# Side-chain swaps in a minibinder against a tetratricopeptide repeat protein

The target is a tetratricopeptide repeat protein, or possibly one domain of it, from a Treponema endosymbiont of Eucomonympha sp. The site is largely helical, with an arginine-rich region beside a more hydrophobic surface.

Target sequence: CRRYMMSTEHTDADAFIKEGVLFAGREDFDTAIECFTDALKLDPNDASAYKWRGDAYRSKGDYDRAIADYTQAIKLDPNDADTKRLLVLVYSRRGGAYVIKGDYDGAVADLTHG

Starting binder, 79 residues: ESEKARELKKKLKKVAKSNIKSAEALEKKLAEAEDLSGSDDPDAREELEKALEEIEDATPELRGIRKELLELAKLLAAQ

Predicted structure:
């Protein structure tokens, strides 16, 4: 992500998050994830950065990693109703995918997280 | 496997597709609401209120679809 931080040598976690959000808005989720990961290297306790990276993983269909990131975001900020709602939605999507694959035990586990 | 089990699996896949579409639509509305909430434009504020109302209306529908999907999945997992 640093290669997109033009003309400044001062890069903090917030700068990486801002760039990640811009790339996510362009649907460049791989670059967005790189930016959010760099933010988390600087501040591993940033609940918002986990939420943003989870959003990007979810948009790519990587529900496993989205769930992991949303879970960590909620652990860091247990009062974030929006992230809790997103986690339930991602479990719903993975549960539906498990149904289509015929993995009914996996589907039940995911769909119960609501 | 009985004919009843085959019909149940067919219904379950139909409900699963409906669940995925409904969740995806709600996710898009949440993203729209988030984008609108960052704007000072009075028109964007009115659009935000509309988006929030659509989210409120869609949430019980998705919850119902998820309940049906869970009940059907439990029946098939028990076999």

The binder's first helix runs from target Tyr104 and Val99 past Arg93 to Lys51. Its second helix lies against target Tyr104, Val108 and Leu111.

All structures and outcomes here come from computation, not measurement. Each candidate is built from and compared with the baseline, the best design so far.

## 1. Glu27Leu + Glu34Ala

Glu27Leu + Glu34Ala is strongly disfavored by the calculation. In the baseline, these first-helix glutamates form salt bridges, Glu27 with target Arg58 and Arg93, and Glu34 with target Lys51. The candidate cannot be placed reliably, plausibly because nonpolar side chains leave those positive charges unpaired.

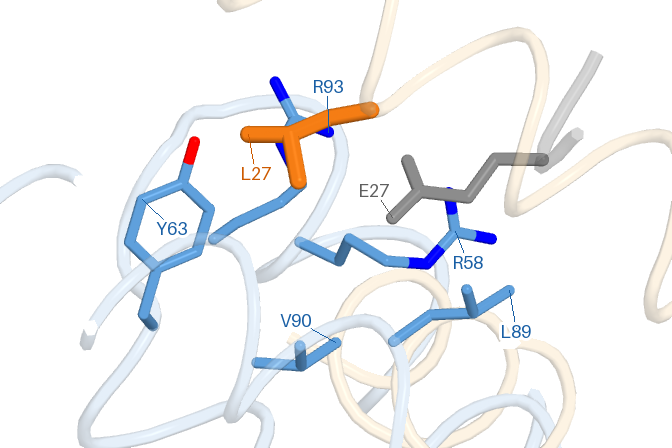
Glu27Leu overlaid on the baseline pose near target Arg58 and Arg93, with the old side chain gray, the new one orange and target residues blue. Throughout, dashed lines are the polar contacts of just the one model drawn; the text goes by what most predictions agree on, which may be fewer bonds.

## 2. Glu27Arg + Glu34Arg

The calculation also heavily disfavors Glu27Arg + Glu34Arg. No dependable pose emerges. Both swaps put positive charge where acids meet target Lys51, Arg58 and Arg93, so repulsion is a likely cause.

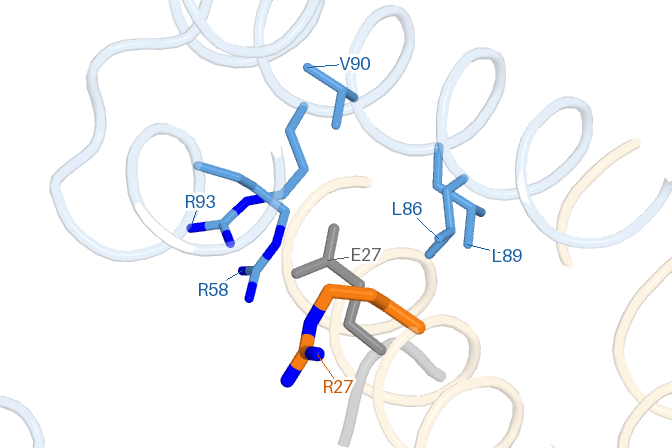
Glu27Arg with target Arg58, Leu89 and Arg93.

## 3. Lys11Glu + Ala58Ser + Ile65Leu

Lys11Glu + Ala58Ser + Ile65Leu leaves the prediction essentially unchanged, and the baseline stays. None of these positions touches the target consistently, before or after. Binder Arg66 gains a contact with target Gly114, without evident benefit.

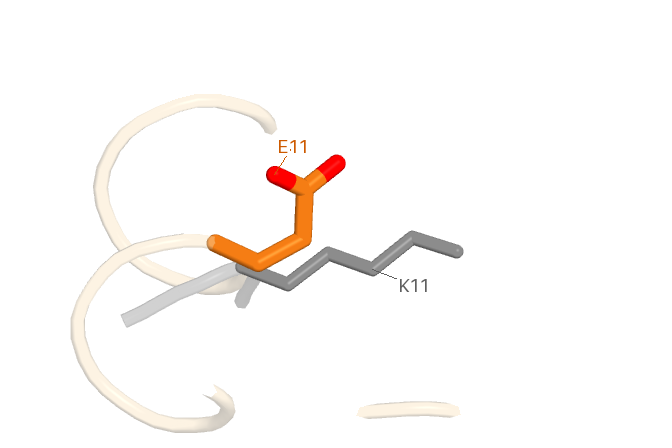
Lys11Glu, with no target residue near enough to draw.

## 4. Glu24Pro + Leu62Gln

Glu24Pro + Leu62Gln is disfavored by a wide margin, and its placement is uncertain. In the baseline, Glu24 forms a salt bridge with target Arg93, while Leu62 grazes target Leu89. Proline lacks a backbone amide hydrogen and may disrupt the first helix, although the polar glutamine could also contribute.

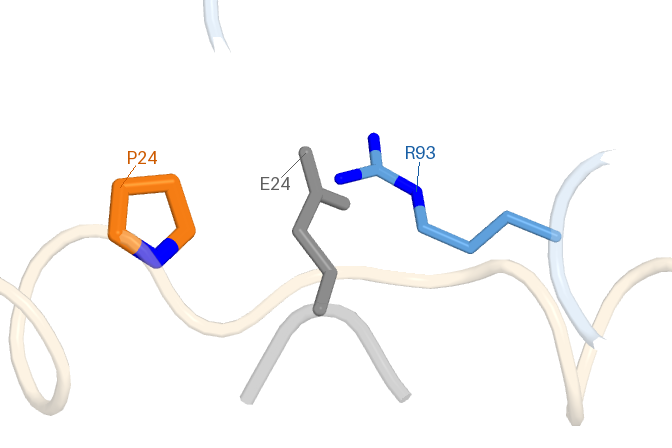
Glu24Pro superimposed on the baseline pose beside target Arg93.

## 5. Glu34Ser + Ala77Tyr

The calculation disfavors Glu34Ser + Ala77Tyr. Serine removes the charge that pairs with target Lys51, and tyrosine puts a large ring where alanine rests against target Tyr104. Without a trustworthy model of the complex, the cause remains unresolved.

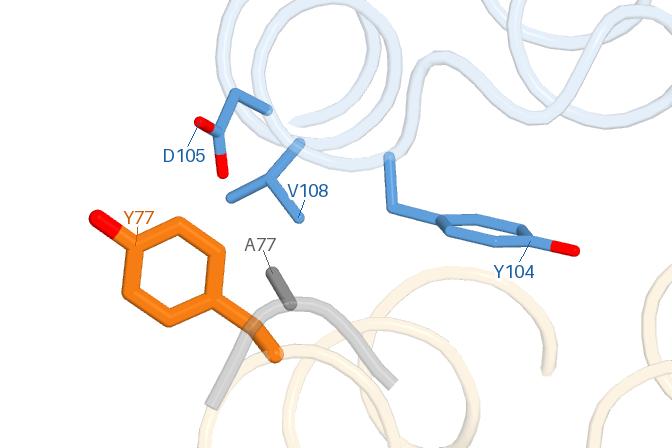
Ala77Tyr with target Tyr104, Asp105 and Val108.

## 6. Asp40Lys + Leu62Val + Ala77Arg

Asp40Lys + Leu62Val + Ala77Arg is strongly favored and becomes the baseline. Where Ala77 meets only target Tyr104, arginine also reaches Asp105 and Val108. Binder Ala16 gains contact with target Ile100. Loop position 40 still has no stable target contact, and position 62 still only brushes target Leu89. A long, positive side chain near an aspartate is the likeliest explanation, though the swap is not isolated.

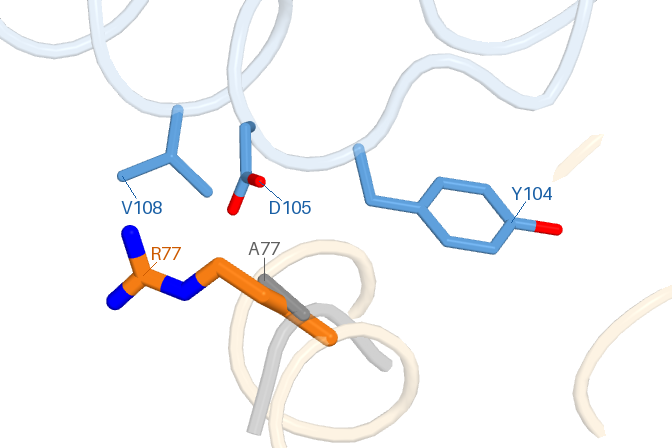
Ala77Arg with target Tyr104, Asp105 and Val108.

## 7. Leu30Trp + Glu34Leu

Leu30Trp + Glu34Leu is sharply disfavored. Position 30 stays against target Arg85, while position 34 trades its salt bridge with target Lys51 for contact with Asp82. Binder Glu24 loses its bridge to target Arg93, although binder Arg77 gains one to target Asp105. The bulky indole may fit poorly, but this candidate cannot separate the two swaps.

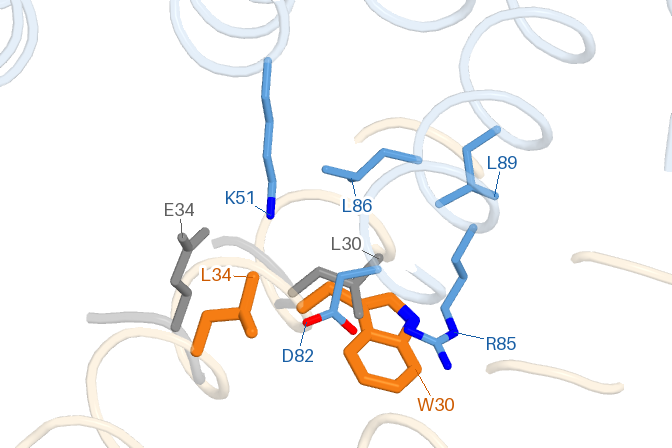
Leu30Trp + Glu34Leu with target Lys51, Asp82 and Arg85.

## 8. Leu30Ile + Ile55Val + Leu76Met

The calculation favors Leu30Ile + Ile55Val + Leu76Met, and all three carry forward. Ile30 touches target Leu86 as well as Arg85, suggesting that its branched shape suits this surface. Val55 still skims target Arg85, and Met76 keeps the contact with target Tyr104. Elsewhere, binder Glu56 gains a salt bridge to target Arg85, which may also help, while binder Glu34 now meets the like-charged target Asp82.

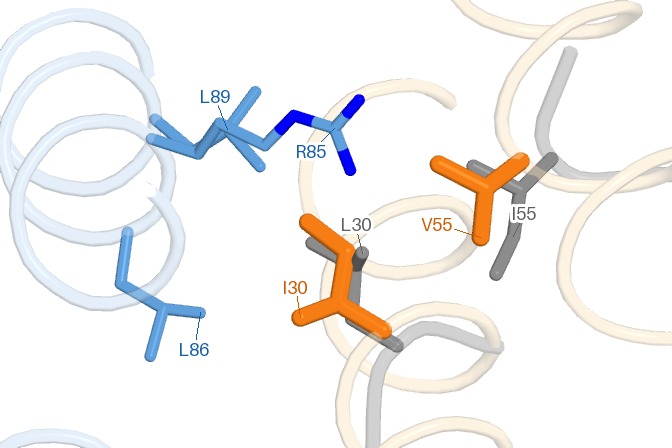
Leu30Ile + Ile55Val with target Arg85, Leu86 and Leu89.

## 9. Leu26Ile + Leu70His

Leu26Ile + Leu70His is strongly disfavored, for reasons the contacts do not reveal. Position 26 keeps target Leu89, and His70 retains target Val108 and Leu111 while adding a hydrogen bond to Thr112. One possibility is that burying a polar ring against hydrophobic residues costs more than the bond returns.

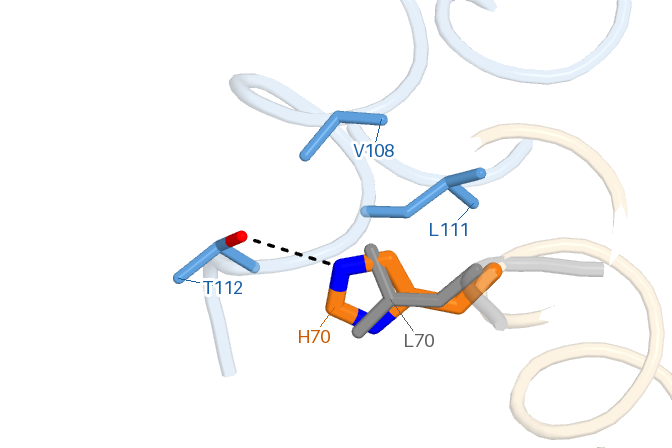
Leu70His with target Val108, Leu111 and Thr112.

## 10. Ala73Ile + Met76Leu

The calculation is indifferent to Ala73Ile + Met76Leu, so neither swap is kept. Ile73 settles against target Tyr104 and Val108, which alanine hardly reaches, and position 76 stays on Tyr104. Binder Arg77 gains a salt bridge to target Asp105, but both it and binder Lys74 lose contact with target Val108. The gains and losses may cancel.

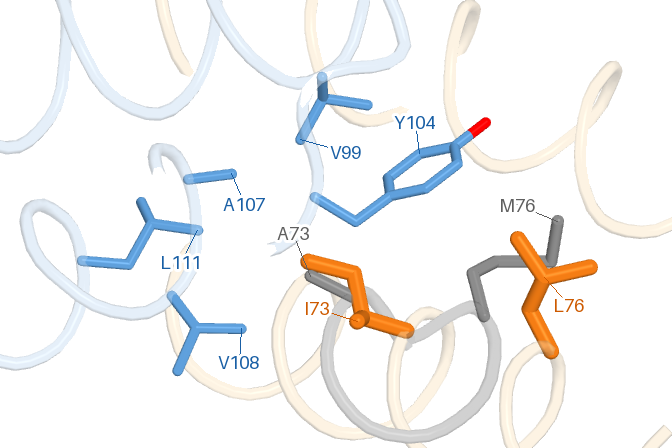
Ala73Ile + Met76Leu with target Tyr104, Ala107 and Val108.

## 11. Glu24Leu + Glu34Leu + Glu56Asp

Glu24Leu + Glu34Leu + Glu56Asp comes out about level with the baseline and is set aside. Leu24 lies against target Arg93 as glutamate does, and the shorter Asp56 loses the bridge to target Arg85. Leu34 gives up target Lys51 but removes a negative charge near target Asp55 and Asp82, perhaps an even exchange. Its tolerance here points toward tryptophan as the problem in candidate 7.

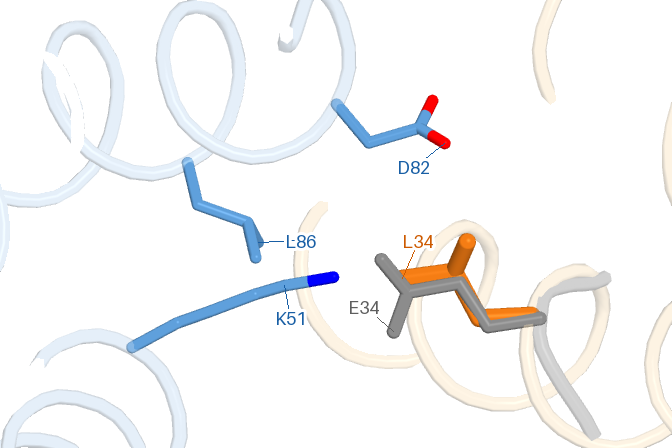
Glu34Leu with target Lys51, Asp82 and Leu86.

## 12. Asn19Leu + Glu24Met

Asn19Leu + Glu24Met is favored by the calculation, giving a new baseline. Leu19 replaces a hydrogen bond to target Ser92 with packing. Met24 rests on target Arg93, with which the outgoing glutamate no longer forms a salt bridge. Nonpolar contact may suit this stretch, since arginine offers a hydrocarbon stem as well as a charge. Binder Arg77 also gains a bridge to target Asp105.

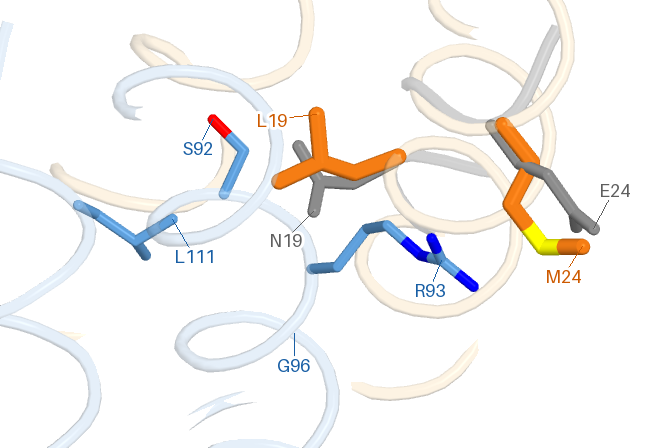
Asn19Leu + Glu24Met with target Ser92, Arg93 and Gly96.

## 13. Ala16Tyr + Leu19Glu

The calculation strongly disfavors Ala16Tyr + Leu19Glu. Tyr16 keeps target Gly96 and Ile100 but loses Val99. Glu19 adds a salt bridge to target Arg93, yet binder Ile20, Ala23 and Met24 lose their packing against target Gly96 or Arg93. Glycine lets helices approach closely, so a large ring opposite it may wedge them apart.

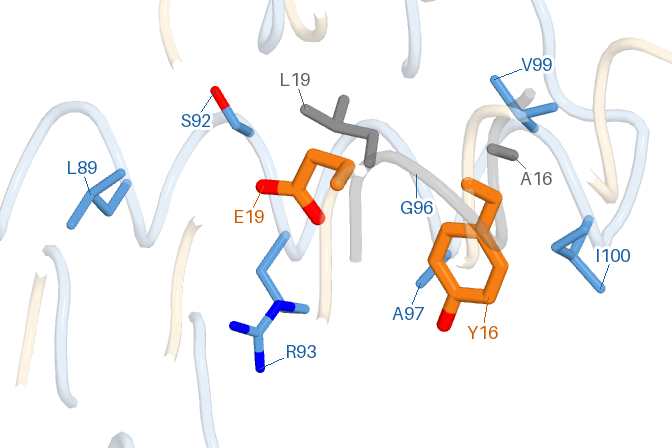
Ala16Tyr + Leu19Glu with target Ser92, Arg93, Gly96 and Ile100.

## 14. Val55Ile + Met76Leu

Val55Ile + Met76Leu makes little difference, and the baseline stands. The restored residues keep a light touch on target Arg85 and packing against target Tyr104, respectively, while binder Glu56 loses its salt bridge. Because this undoes two swaps from candidate 8 without evident cost, Leu30Ile probably accounts for that gain.

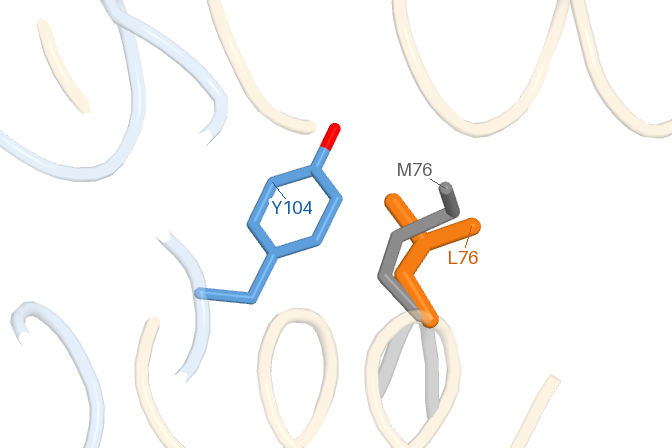
Met76Leu beside target Tyr104.

## 15. Gly38Lys + Val55Ile + Lys67Arg

Gly38Lys + Val55Ile + Lys67Arg is neither favored nor disfavored, and is not adopted. Positions 38 and 67 make no lasting target contact in either form, and position 55 loses its marginal one. The bridge from binder Glu56 to target Arg85 disappears again, suggesting it is dispensable.

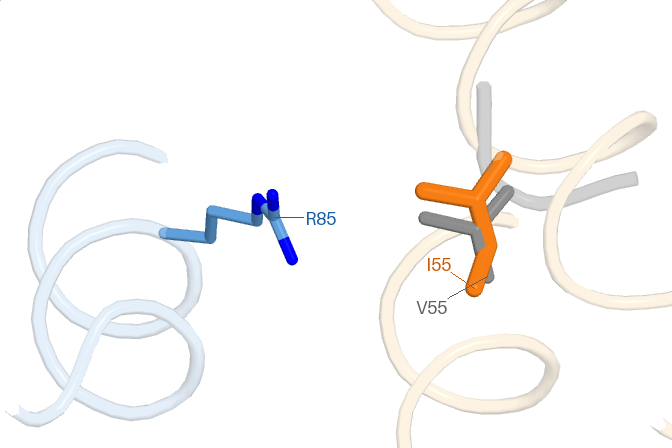
Val55Ile with target Arg85.

## 16. Leu26Met + Glu27Asp + Ala73Ile

Leu26Met + Glu27Asp + Ala73Ile is disfavored. Asp27 preserves the salt bridges to target Arg58 and Arg93 but loses packing against Leu86 and Arg93. Met26 adds contact with target Arg85, and Ile73 brings much the same exchange of contacts as in the neutral candidate 10. Glutamate's length may therefore matter alongside its charge, though methionine could share responsibility.

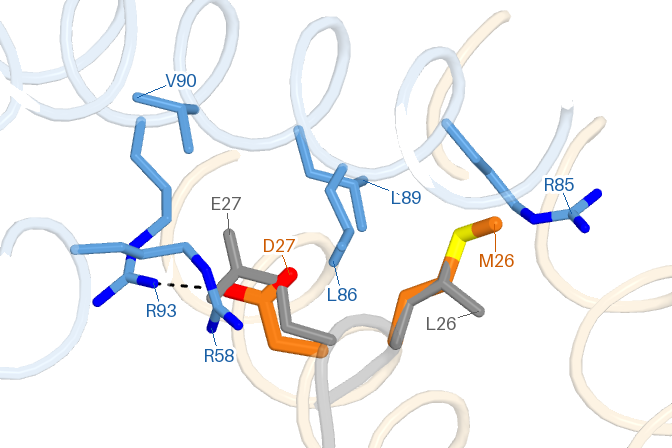
Leu26Met + Glu27Asp with target Arg58, Arg85, Leu86 and Arg93.

## 17. Ile30Val + Val62Ile + Leu69Gln

The calculation heavily disfavors Ile30Val + Val62Ile + Leu69Gln. Position 30 leaves target Arg85 and Leu86 and only grazes Ser92, while position 62 loses its slight contact with target Leu89. Position 69 exchanges target Val99 and Leu111 for a faint touch on Tyr104. The binder appears to shift, possibly because a smaller residue at 30 and a polar one at 69 undermine packing on both helices.

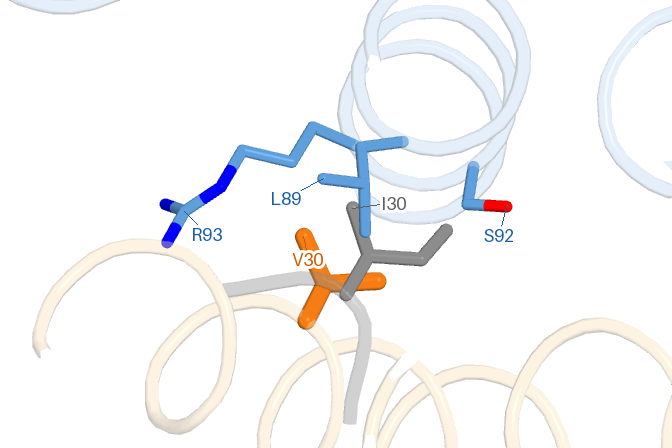
Ile30Val near target Leu89, Ser92 and Arg93, with the baseline binder overlaid on the candidate's pose.

## 18. Ala16Leu + Met24Glu + Arg77Glu

Ala16Leu + Met24Glu + Arg77Glu is disfavored by a large margin. Like tyrosine, leucine at 16 loses target Val99. Binder Leu19, Ile20 and Ala23 lose their packing, and Glu24 scarcely reaches target Arg93. Glu77 replaces the salt bridge to target Asp105 with a pair of like charges. Both crowding and repulsion are plausible causes.

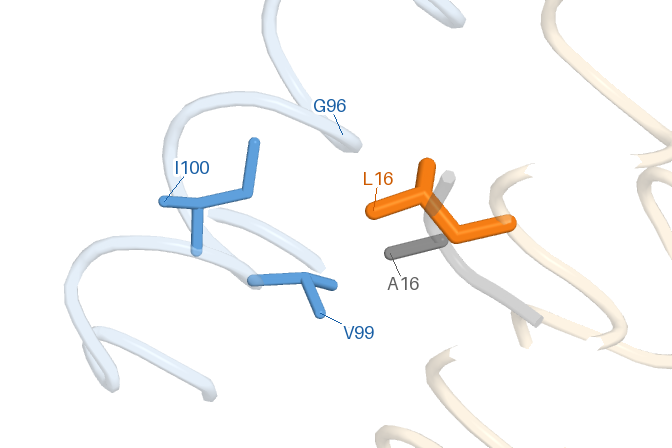
Ala16Leu with target Gly96, Val99 and Ile100.

## The resulting design

Candidate 12 is the best overall and is strongly favored over the start by the calculation. It carries Asn19Leu + Glu24Met + Leu30Ile + Asp40Lys + Ile55Val + Leu62Val + Leu76Met + Ala77Arg.

Final sequence: ESEKARELKKKLKKVAKSLIKSAMALEKKIAEAEDLSGSKDPDAREELEKALEEVEDATPEVRGIRKELLELAKLMRAQ

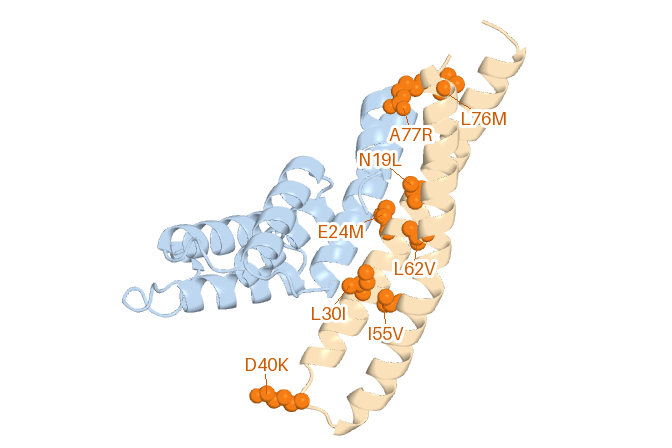
The final complex, with the target pale blue, the binder pale orange and side chains that differ from the start as orange spheres.

## What the target wants from a binder

Because the swaps come in groups, preferences at single positions are inferences. On the binder's first helix, the predictions favor a small alanine at 16 opposite target Gly96, and glutamate at 27 to pair with target Arg58 and Arg93. Around these they favor moderately sized nonpolar side chains: Leu19 on target Ser92, Met24 on target Arg93, Leu26 on target Leu89, and Ile30 on target Arg85 and Leu86.

On the second helix, they favor leucines at 69 and 70 over target Val99, Val108 and Leu111, and arginine at 77 beside target Asp105. Binder position 76 accepts leucine or methionine, and the salt bridges from binder Glu34 and Glu56 appear expendable.

The predictions disfavor designs with bulk at binder position 16, proline at 24, tryptophan at 30, a missing or shortened acid at 27, polar residues at 69 or 70, or an acid at 77. An added hydrogen bond or salt bridge does not by itself improve predicted binding, so close packing along both helices is the feature to protect.